Side-chain replacements in a nanobody modelled against an antibiotic biosynthesis monooxygenase

The target was an antibiotic biosynthesis monooxygenase from Chloroflexota, possibly a single domain of it: MFVVCNRVSIHPDHAPQFEAMFMSRAHKVDQMPGFVSFQLLKPMKASDGYVVMVTWESKEHYHAWLKSESFHQGHSRTGSLPEGTMTSPQTIELYELLEHTRAEVS

The starting nanobody, numbered sequentially like the target, was: QVQLQESGGGLVQAGGSLRLSCAVSGSTFLILFMDWYRQAPGKQRELVASLSVIGFTDYADSVKGRFTITRDNAKNTVYLQMNSLKPEDTAVYYCHAAVLGPGFFFGGVDYWGQGTQVTVSS

Backbone model:
């Protein structure tokens, strides 16, 4: 499995608007072939950033999503966030998932 | 603001080679993919080559095996190496980038260069 982390530093005054935007966006990517999971991580320390984490079955599925109409539609809409929402450059991190142990479902 | 500047176009004889460059400058951003498009007179703009952030490449069938897209991250520049050029490759070539700019996270902004002319004589 392939994990993509987008790390973003969000100004505290804009955090509620940023978080609300995420609640409206998740279902588009979750319908793509090879989607496994979406997680939004809120930092516990102000010095840490938010993490948008999407897990894919493979890097080929991630690539197909980058080229999809669904991504480009979301791409154009995210350009409406207030100026100053991000306090530093965002980063993208790409991982191969080597181990994923889950609690048993009883 | 992201800016794209193409260079390396010109006049070349059929069978020759050219290398196009697209220098990317501007604010802090993440480039998700970069493309080369071309437009011949009286035709629609068409995708020629694409390079994604994960290193995947795609090519139009008409250029496969002749054209190669590469990126130099240190110079923040993308290249299109064009070999075995044909008169039908004559067009204005445009650099395109899709980037995550400030204030974005799932998408961002599409940027286009001004274009560079490639003319292949028979």
């Amino acid at each position: 499995m392939f994990v993509v982390c987008n790390r973003v530093s969000i100004h505290p005054d804009h955090a509620p608007q940023f978080e609300a935007m995420f609640m409206s966006r998740a279902h588009k990517v979750d319908q793509m072939p090879g989607f496994v999971s979406f997680q939004l991580l809120k930092p516990m320390k102000a010095s840490d950033g938010y993490v948008v984490m999407v897990t894919w079955e493979s890097k080929e599925h991630y690539h197909a999503w980058l080229k999809s109409e669904s991504f480009h539609q979301g791409h154009s809409r995210t350009g409406s966030l207030p100026e100053g929402t991000m306090t530093s450059p965002q980063t993208i991190e790409l991982y191969e998932l080597l181990e994923h142990t889950r609690a048993e479902v009883s | 603001q992201v800016q794209l500047q193409e260079s390396g176009g010109g006049l070349v004889q059929a069978g020759g080679s050219l290398r196009l460059s697209c220098a990317v400058s501007g604010s802090t951003f993440l480039i998700l993919f970069m493309d080369w498009y071309r437009q011949a007179p009286g035709k629609q703009r068409e995708l020629v080559a694409s390079l994604s952030v994960i290193g995947f490449t795609d090519y139009a069938d008409s250029v496969k095996g002749r054209f190669t897209i590469t990126r130099d991250n240190a110079k923040n520049t993308v290249y299109l190496q064009m070999n075995s050029l044909k008169p039908e490759d004559t067009a204005v070539y445009y650099c395109h980038a899709a980037v995550l700019g400030p204030g974005f996270f799932f998408g961002g902004v599409d940027y286009w260069g001004q274009g560079t002319q490639v003319t292949v004589s028979s």

All structures and effects on binding were computed, and should be read as plausible estimates from a prediction model, not as measurements.

Round 1. The binder received L30→N in CDR1 and F104→G in CDR3, where the old side chains lay against target I92 and T78, respectively. Predicted affinity turned out essentially unchanged, and the starting design remained the reference against which variants were compared. N30 met target Q90, to which the G104 backbone hydrogen-bonded. Binder D58 took over from D35 in a salt bridge with target K67, so gains and losses may have balanced.

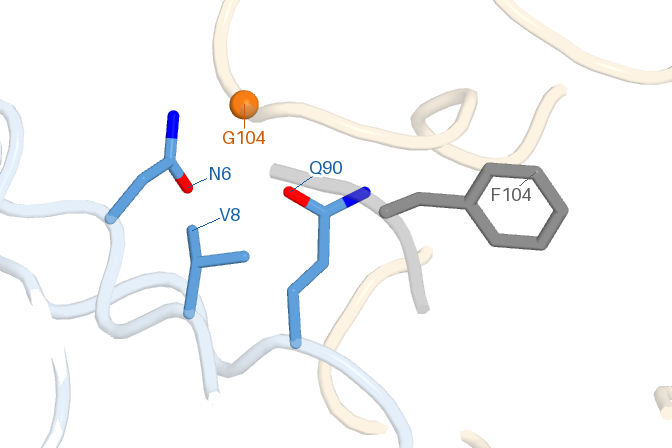
F104→G near target N6, V8 and Q90, with the old side chain in gray, the new residue in orange and target residues in blue. These views use one predicted model apiece and draw its polar contacts as dashes; a bond that most other predictions lack is treated as absent in the text.

Round 2. The binder replacements were F33→V, F56→W and G103→F. F33 had rested on target K67 and H72, and F56 on K59, E60 and H63, while G103 only grazed T78, L81 and M86. In the model, their net effect was to leave binding about as it was, and none was kept. F103 reached target M21 and L81, and V33 moved to L66. Lost contacts with target K59, H75 and T78 perhaps offset this added hydrophobic packing.

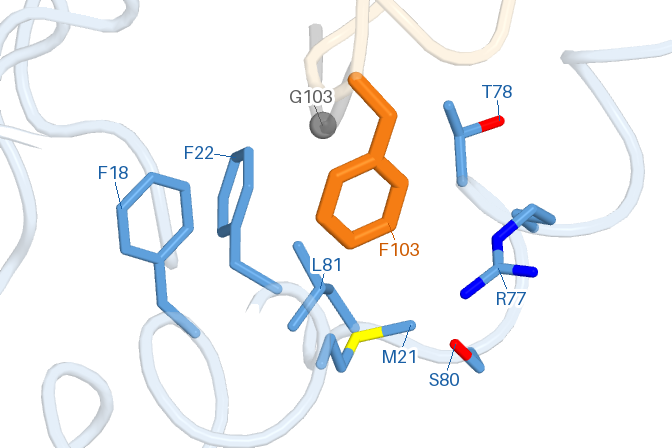
G103→F among target F18, M21, F22 and L81.

Round 3. L30→T and L32→A shortened binder side chains touching target I92 and F71, and G108→L replaced a glycine whose backbone hydrogen-bonded to target H75. These changes appeared to lower predicted affinity and were discarded. The model could not place the variant reliably. Lost CDR1 packing or crowding at position 108 could each have been responsible.

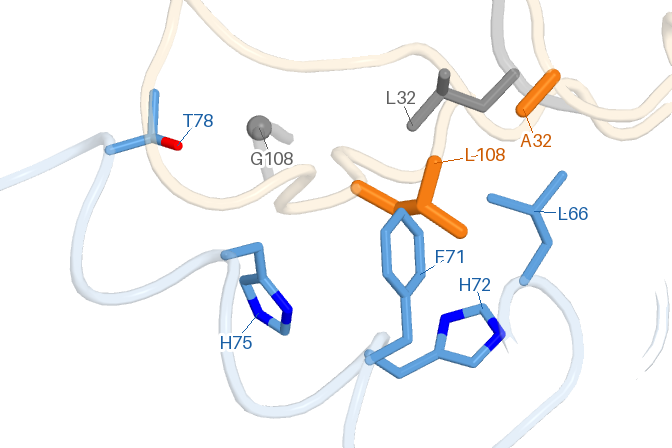
G108→L and L32→A near target L66, F71, H72 and H75.

Round 4. The binder received S52→N, F106→V and G108→D. S52 and G108 had hydrogen-bonded to target H63 and H75, and F106 had lain among F22, R25, F38 and W65. Next to the reference, the variant was predicted to bind worse, and it was dropped. No dependable binding arrangement emerged, although removing a ring from an aromatic cluster and adding a charge nearby were both plausible costs.

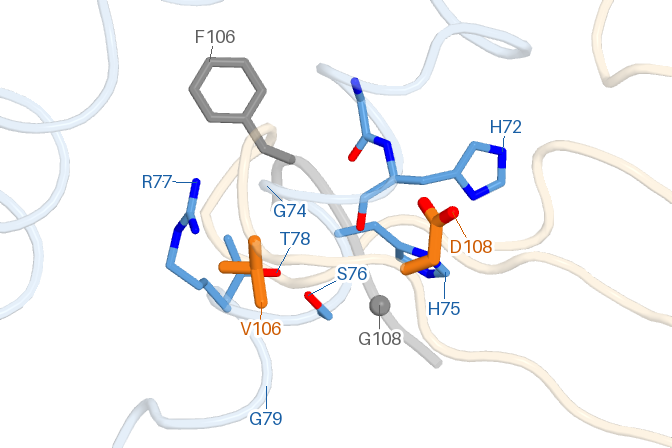
F106→V and G108→D beside target F71, H72, H75 and T78.

Round 5. L100→T, F105→I and D110→S all fell in CDR3. L100 had contacted target Q90, F105 had nestled against F18, M21, F22 and V52, and D110 had brushed H75. The model expected binding to hold roughly steady, and the reference stood. T100 retained target Q90 and S110 had no lasting contact. I105 settled among target F22, V29, F38 and V52, suggesting that this greasy pocket accepted aliphatic as well as aromatic groups.

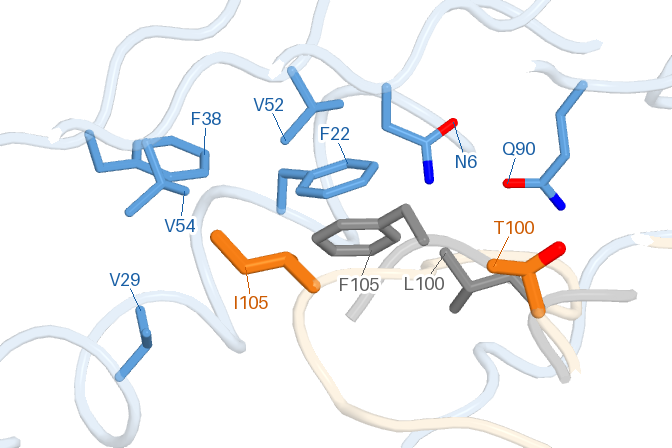
F105→I and L100→T with target F22, V29, F38, V52 and Q90.

Round 6. F104→T, F105→L and F106→Y altered the consecutive CDR3 phenylalanines, which had covered target T78 and the pocket around F22. Computed affinity came out about the same, and the replacements were not adopted. T104 made only glancing contacts, L105 lay against target F22, F38 and V52, and Y106 shifted to M21, F22 and H27. The loop apparently had several comparable ways to occupy this site.

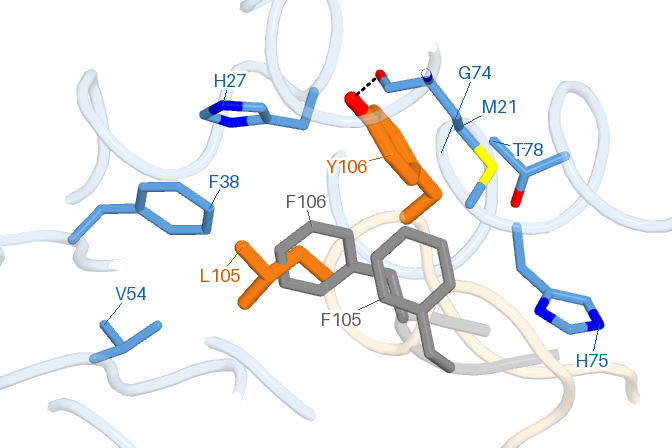
F106→Y and F105→L near target M21, H27, F38 and V54.

Round 7. The binder received T28→Q and L30→V, at residues touching target P89 and I92, and F105→A, which removed a ring from the F22 pocket. Together they boosted predicted binding, and the variant became the reference. Q28 and V30 kept their partners, while A105 touched only target V52. Binder L32 and I54 gained target L66 and F2, and D110 hydrogen-bonded to target H72. A less bulky CDR3 may have let the nanobody seat better, although no replacement was tested alone.

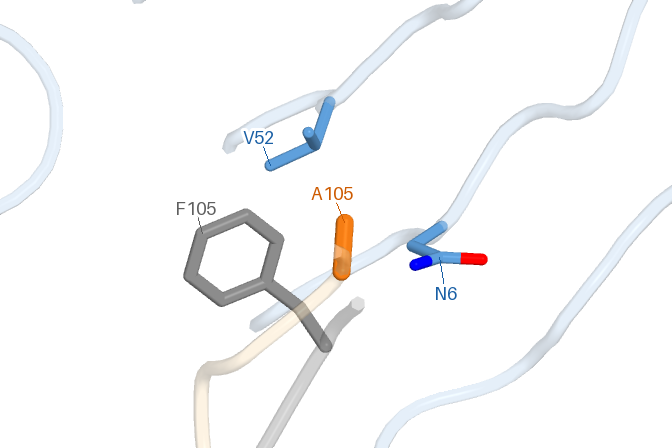
F105→A beside target N6 and V52.

Round 8. V53→I and F56→I in CDR2 accompanied A105→G in CDR3. V53 had contacted target L94, F56 the helix bearing K59, E60 and H63, and A105 target V52. Affinity in the model appeared higher, and all three were carried forward. I53 retained target L94, I56 retained E60 and H63, and G105 made little contact. Binder F104 now reached target V8, F18 and F22, suggesting that glycine gave the loop room or flexibility to bury the neighbouring ring.

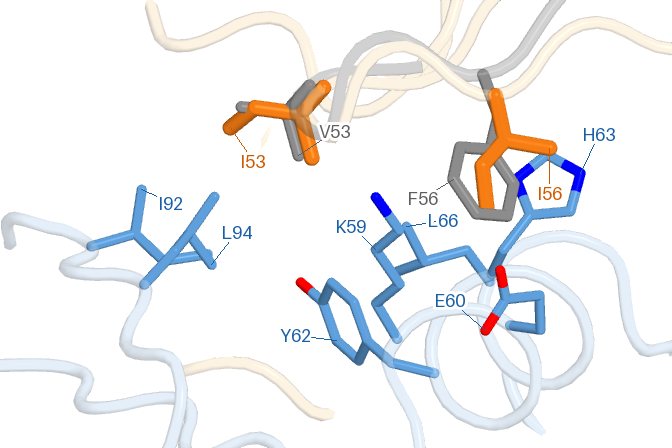
F56→I and V53→I with target E60, H63, I92 and L94.

Round 9. I53→K put a charge on a binder residue adjoining target L94, and G107→L enlarged one that skimmed F71 and H75. The variant was predicted to bind worse than the reference and was set aside. K53 still met target L94, and L107 reached G74 and T78. However, binder S52 lost its hydrogen bond to target H63, and I54 lost target F2 and Y62. A loosened CDR2 probably outweighed the CDR3 gains.

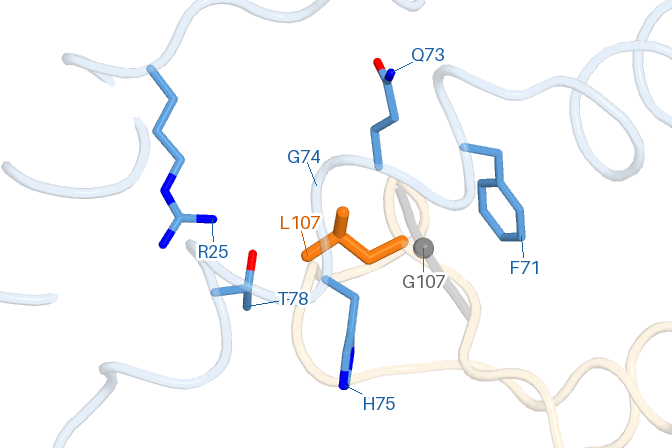
G107→L near target F71, G74, H75 and T78.

Round 10. The binder received S52→M, L100→W and G105→D. S52 had hydrogen-bonded to target H63, L100 had rested on Q90, and G105 had lightly touched N6, W65, F71 and Q90. The model expected binding to fall, so the reference was retained. The nanobody shifted, with M52 against target H63 and K67 and W100 against N6, V8 and Q90. D105 formed a salt bridge with target R25 but approached the like-charged D30. These contacts seemingly failed to compensate for CDR2 losing target F2, Y62 and L94.

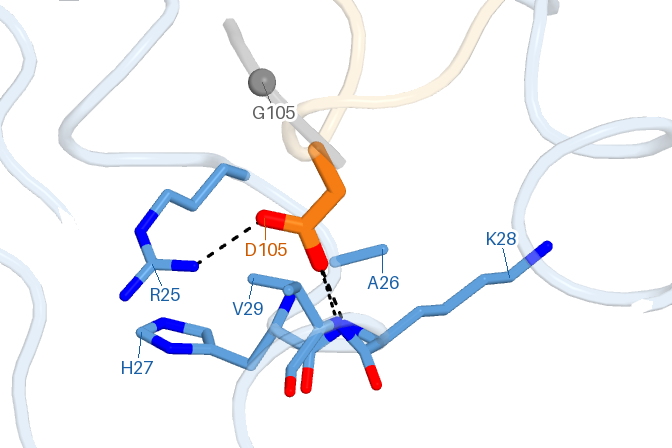
G105→D beside target R25, H27, K28 and V29.

Round 11. L32→D, G107→Y and G108→R replaced binder residues around target F71, which L32 contacted firmly and the glycines only marginally. Predicted affinity turned out far lower, and the variant was rejected. The model found no trustworthy placement. A carboxylate would suit the face of a phenyl ring poorly, and the large side chains may have crowded the loop.

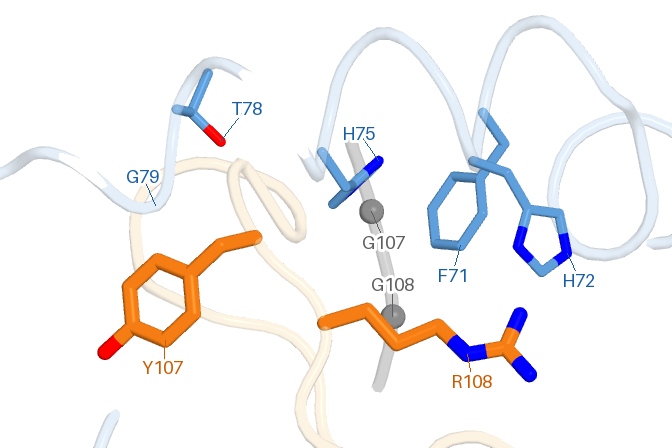
G108→R and G107→Y near target F71, H72, H75 and T78.

Round 12. F29→N changed a CDR1 residue without a stable target contact, and I54→V trimmed a CDR2 residue lying against target F2, K59, Y62 and H63. The pair strengthened predicted binding and gave a new reference. N29 likewise made no stable contact, while V54 kept target F2, K59 and Y62 but released H63. The contacts did not explain the gain.

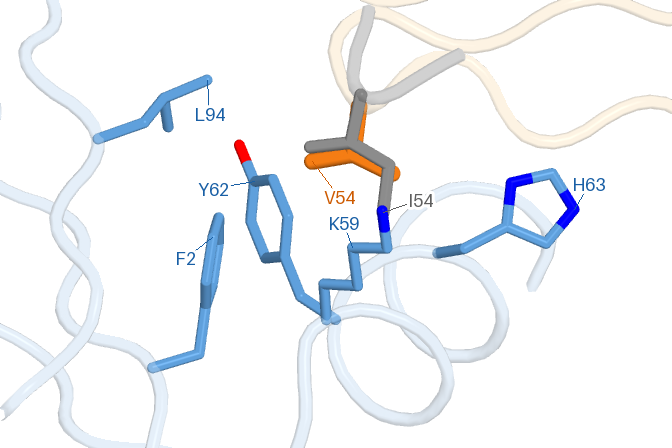
I54→V among target F2, K59, Y62 and H63.

Round 13. CDR3 received G103→P, F104→T and F106→R. G103 had no regular partner, whereas F104 lay among target V8, F18, M21, F22, L81 and M86, and F106 among F22, V29, F38, V52, V54 and W65. Modelled affinity seemed to stay about where it was, and the reference was unchanged. T104 retained target F18 and L81, while R106 only grazed H72 and H75. P103 covered target V8, F18 and M86 and hydrogen-bonded to R25 through its backbone, perhaps compensating in part for the missing rings.

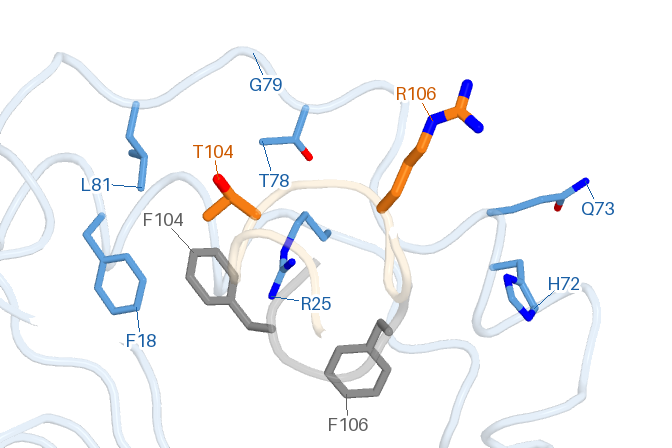
F104→T and F106→R near target F18, R25, H72 and L81.

Round 14. V30→S made a binder residue touching target I92 polar, and G103→P stiffened the uncontacted CDR3 glycine. Against the reference, the variant was predicted to bind less well, and it was not kept. S30 scarcely reached target I92. P103 again covered target V8, F18 and M86, but binder F104 lost M86. The proline may thus have competed for occupied surface while CDR1 gave up hydrophobic contact.

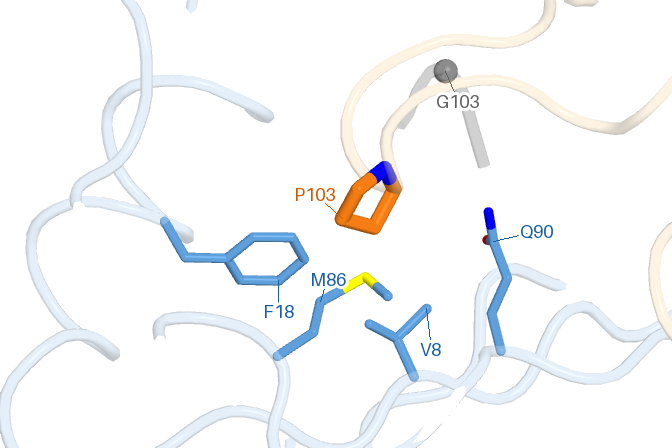
G103→P with target V8, F18, M86 and Q90.

Round 15. The binder replacements were L32→F, V54→E and G105→Q. L32 had lain on target L66 and F71, V54 on F2, K59 and Y62, and G105 loosely near N6, W65 and F71. The model expected binding to fall sharply, and all were discarded. With no reliable complex to inspect, a buried charge at position 54 and excess bulk at the other two remained possible causes.

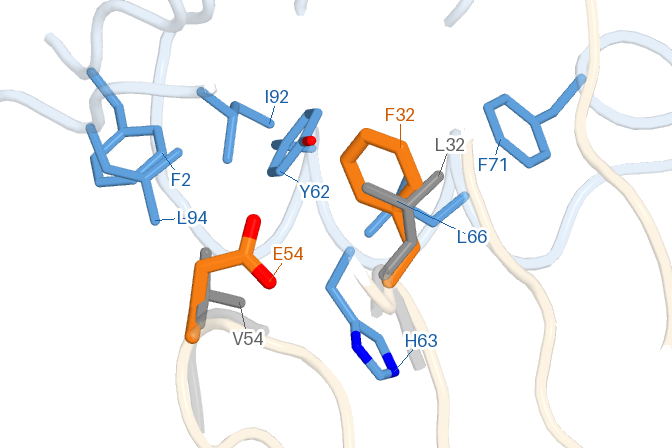
V54→E and L32→F near target F2, Y62, L66 and F71.

Round 16. V54→I, I56→F and G105→F restored the binder's starting residues. V54 had contacted target F2, K59 and Y62, I56 had contacted K59, E60 and H63, and G105 had touched little. Computed affinity proved far lower, and the reference stood. I54 regained target H63 and F56 kept the same partners. F105 pressed into target F22, F38, V52 and V54, while binder F106 lost target V52. The adjacent rings may have competed for one pocket, although the CDR2 replacements could also have contributed.

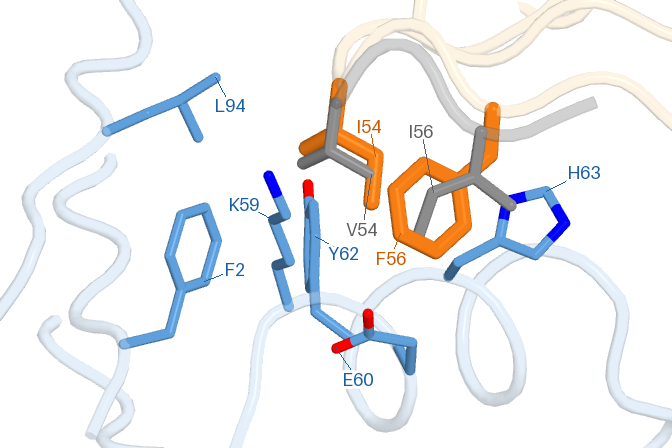
V54→I and I56→F with target F2, K59, E60, Y62 and H63.

Round 17. F33→Y added a hydroxyl to a binder ring resting on target L66, K67 and H72, and S52→V removed one that hydrogen-bonded to target H63. The net effect was to reduce predicted binding, and neither was retained. Y33 kept its packing and gained a hydrogen bond to target H72, while V52 touched H63 without bonding to it. The lost hydrogen bond may have mattered more, since every variant lacking binder S52 fared worse.

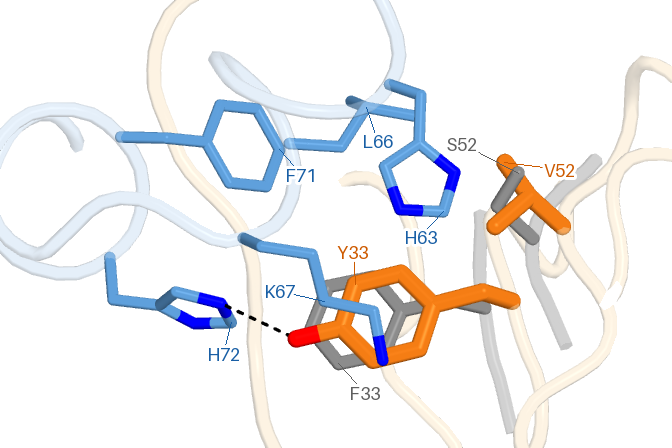
F33→Y and S52→V beside target H63, L66, K67 and H72.

Round 18. I56→M and L100→I exchanged hydrophobic binder residues, the former against target K59, E60 and H63 and the latter against Q90. Predicted affinity appeared to remain about level, and the reference was kept. Both new residues held the same partners, suggesting that these positions tolerated similar aliphatic shapes.

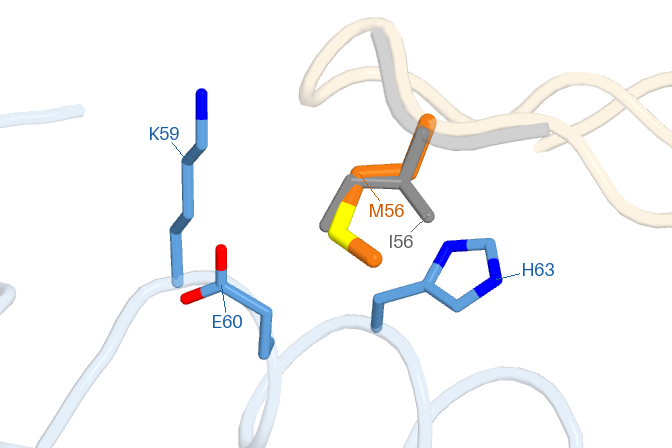
I56→M against target K59, E60 and H63.

The best design came from round 12 and carried T28→Q, F29→N, L30→V, V53→I, I54→V, F56→I and F105→G. It had a confidently modelled interface and was predicted to bind far better than the starting nanobody.

Its sequence was: QVQLQESGGGLVQAGGSLRLSCAVSGSQNVILFMDWYRQAPGKQRELVASLSIVGITDYADSVKGRFTITRDNAKNTVYLQMNSLKPEDTAVYYCHAAVLGPGFGFGGVDYWGQGTQVTVSS

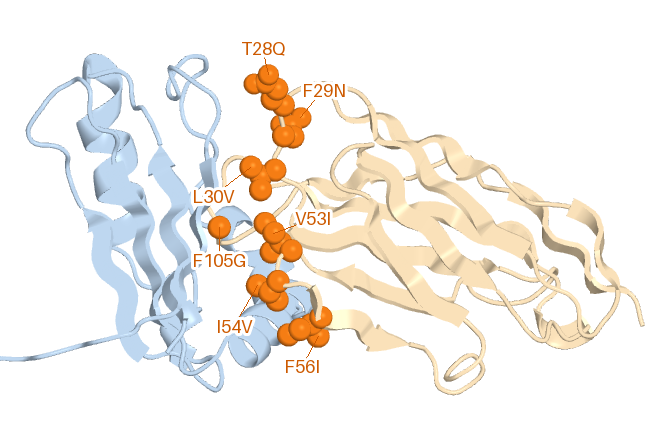
The final complex, with the target in pale blue, the binder in pale orange and side chains differing from the start as orange spheres.

The predictions favored a CDR3 with phenylalanines at 104 and 106 separated by glycine. Binder F104 covered the target's hydrophobic patch around V8, F18, L81 and M86, and F106 occupied the pocket lined by F22, F38, V52 and W65. The rings could be replaced without clear loss when P103 was also present, so hydrophobic coverage may have mattered more than their identity.

Elsewhere, the predictions favored modest aliphatic side chains: binder V30 and I53 on target I92 and L94, L32 on L66 and F71, V54 on F2 and Y62, and I56 or methionine along the K59–H63 helix. Binder F33 lay against target L66, K67 and H72. The polar anchors were binder S52 and D58 to target H63, D35 and S50 to K67, and the G101 backbone to Q90.

The predictions disfavored variants that replaced binder L32 or S52, added side chains at G107 or G108, put charge at 53 or 54, or gave G105 a bulky or charged side chain. Because replacements were always made in combination, each of these preferences remained an inference.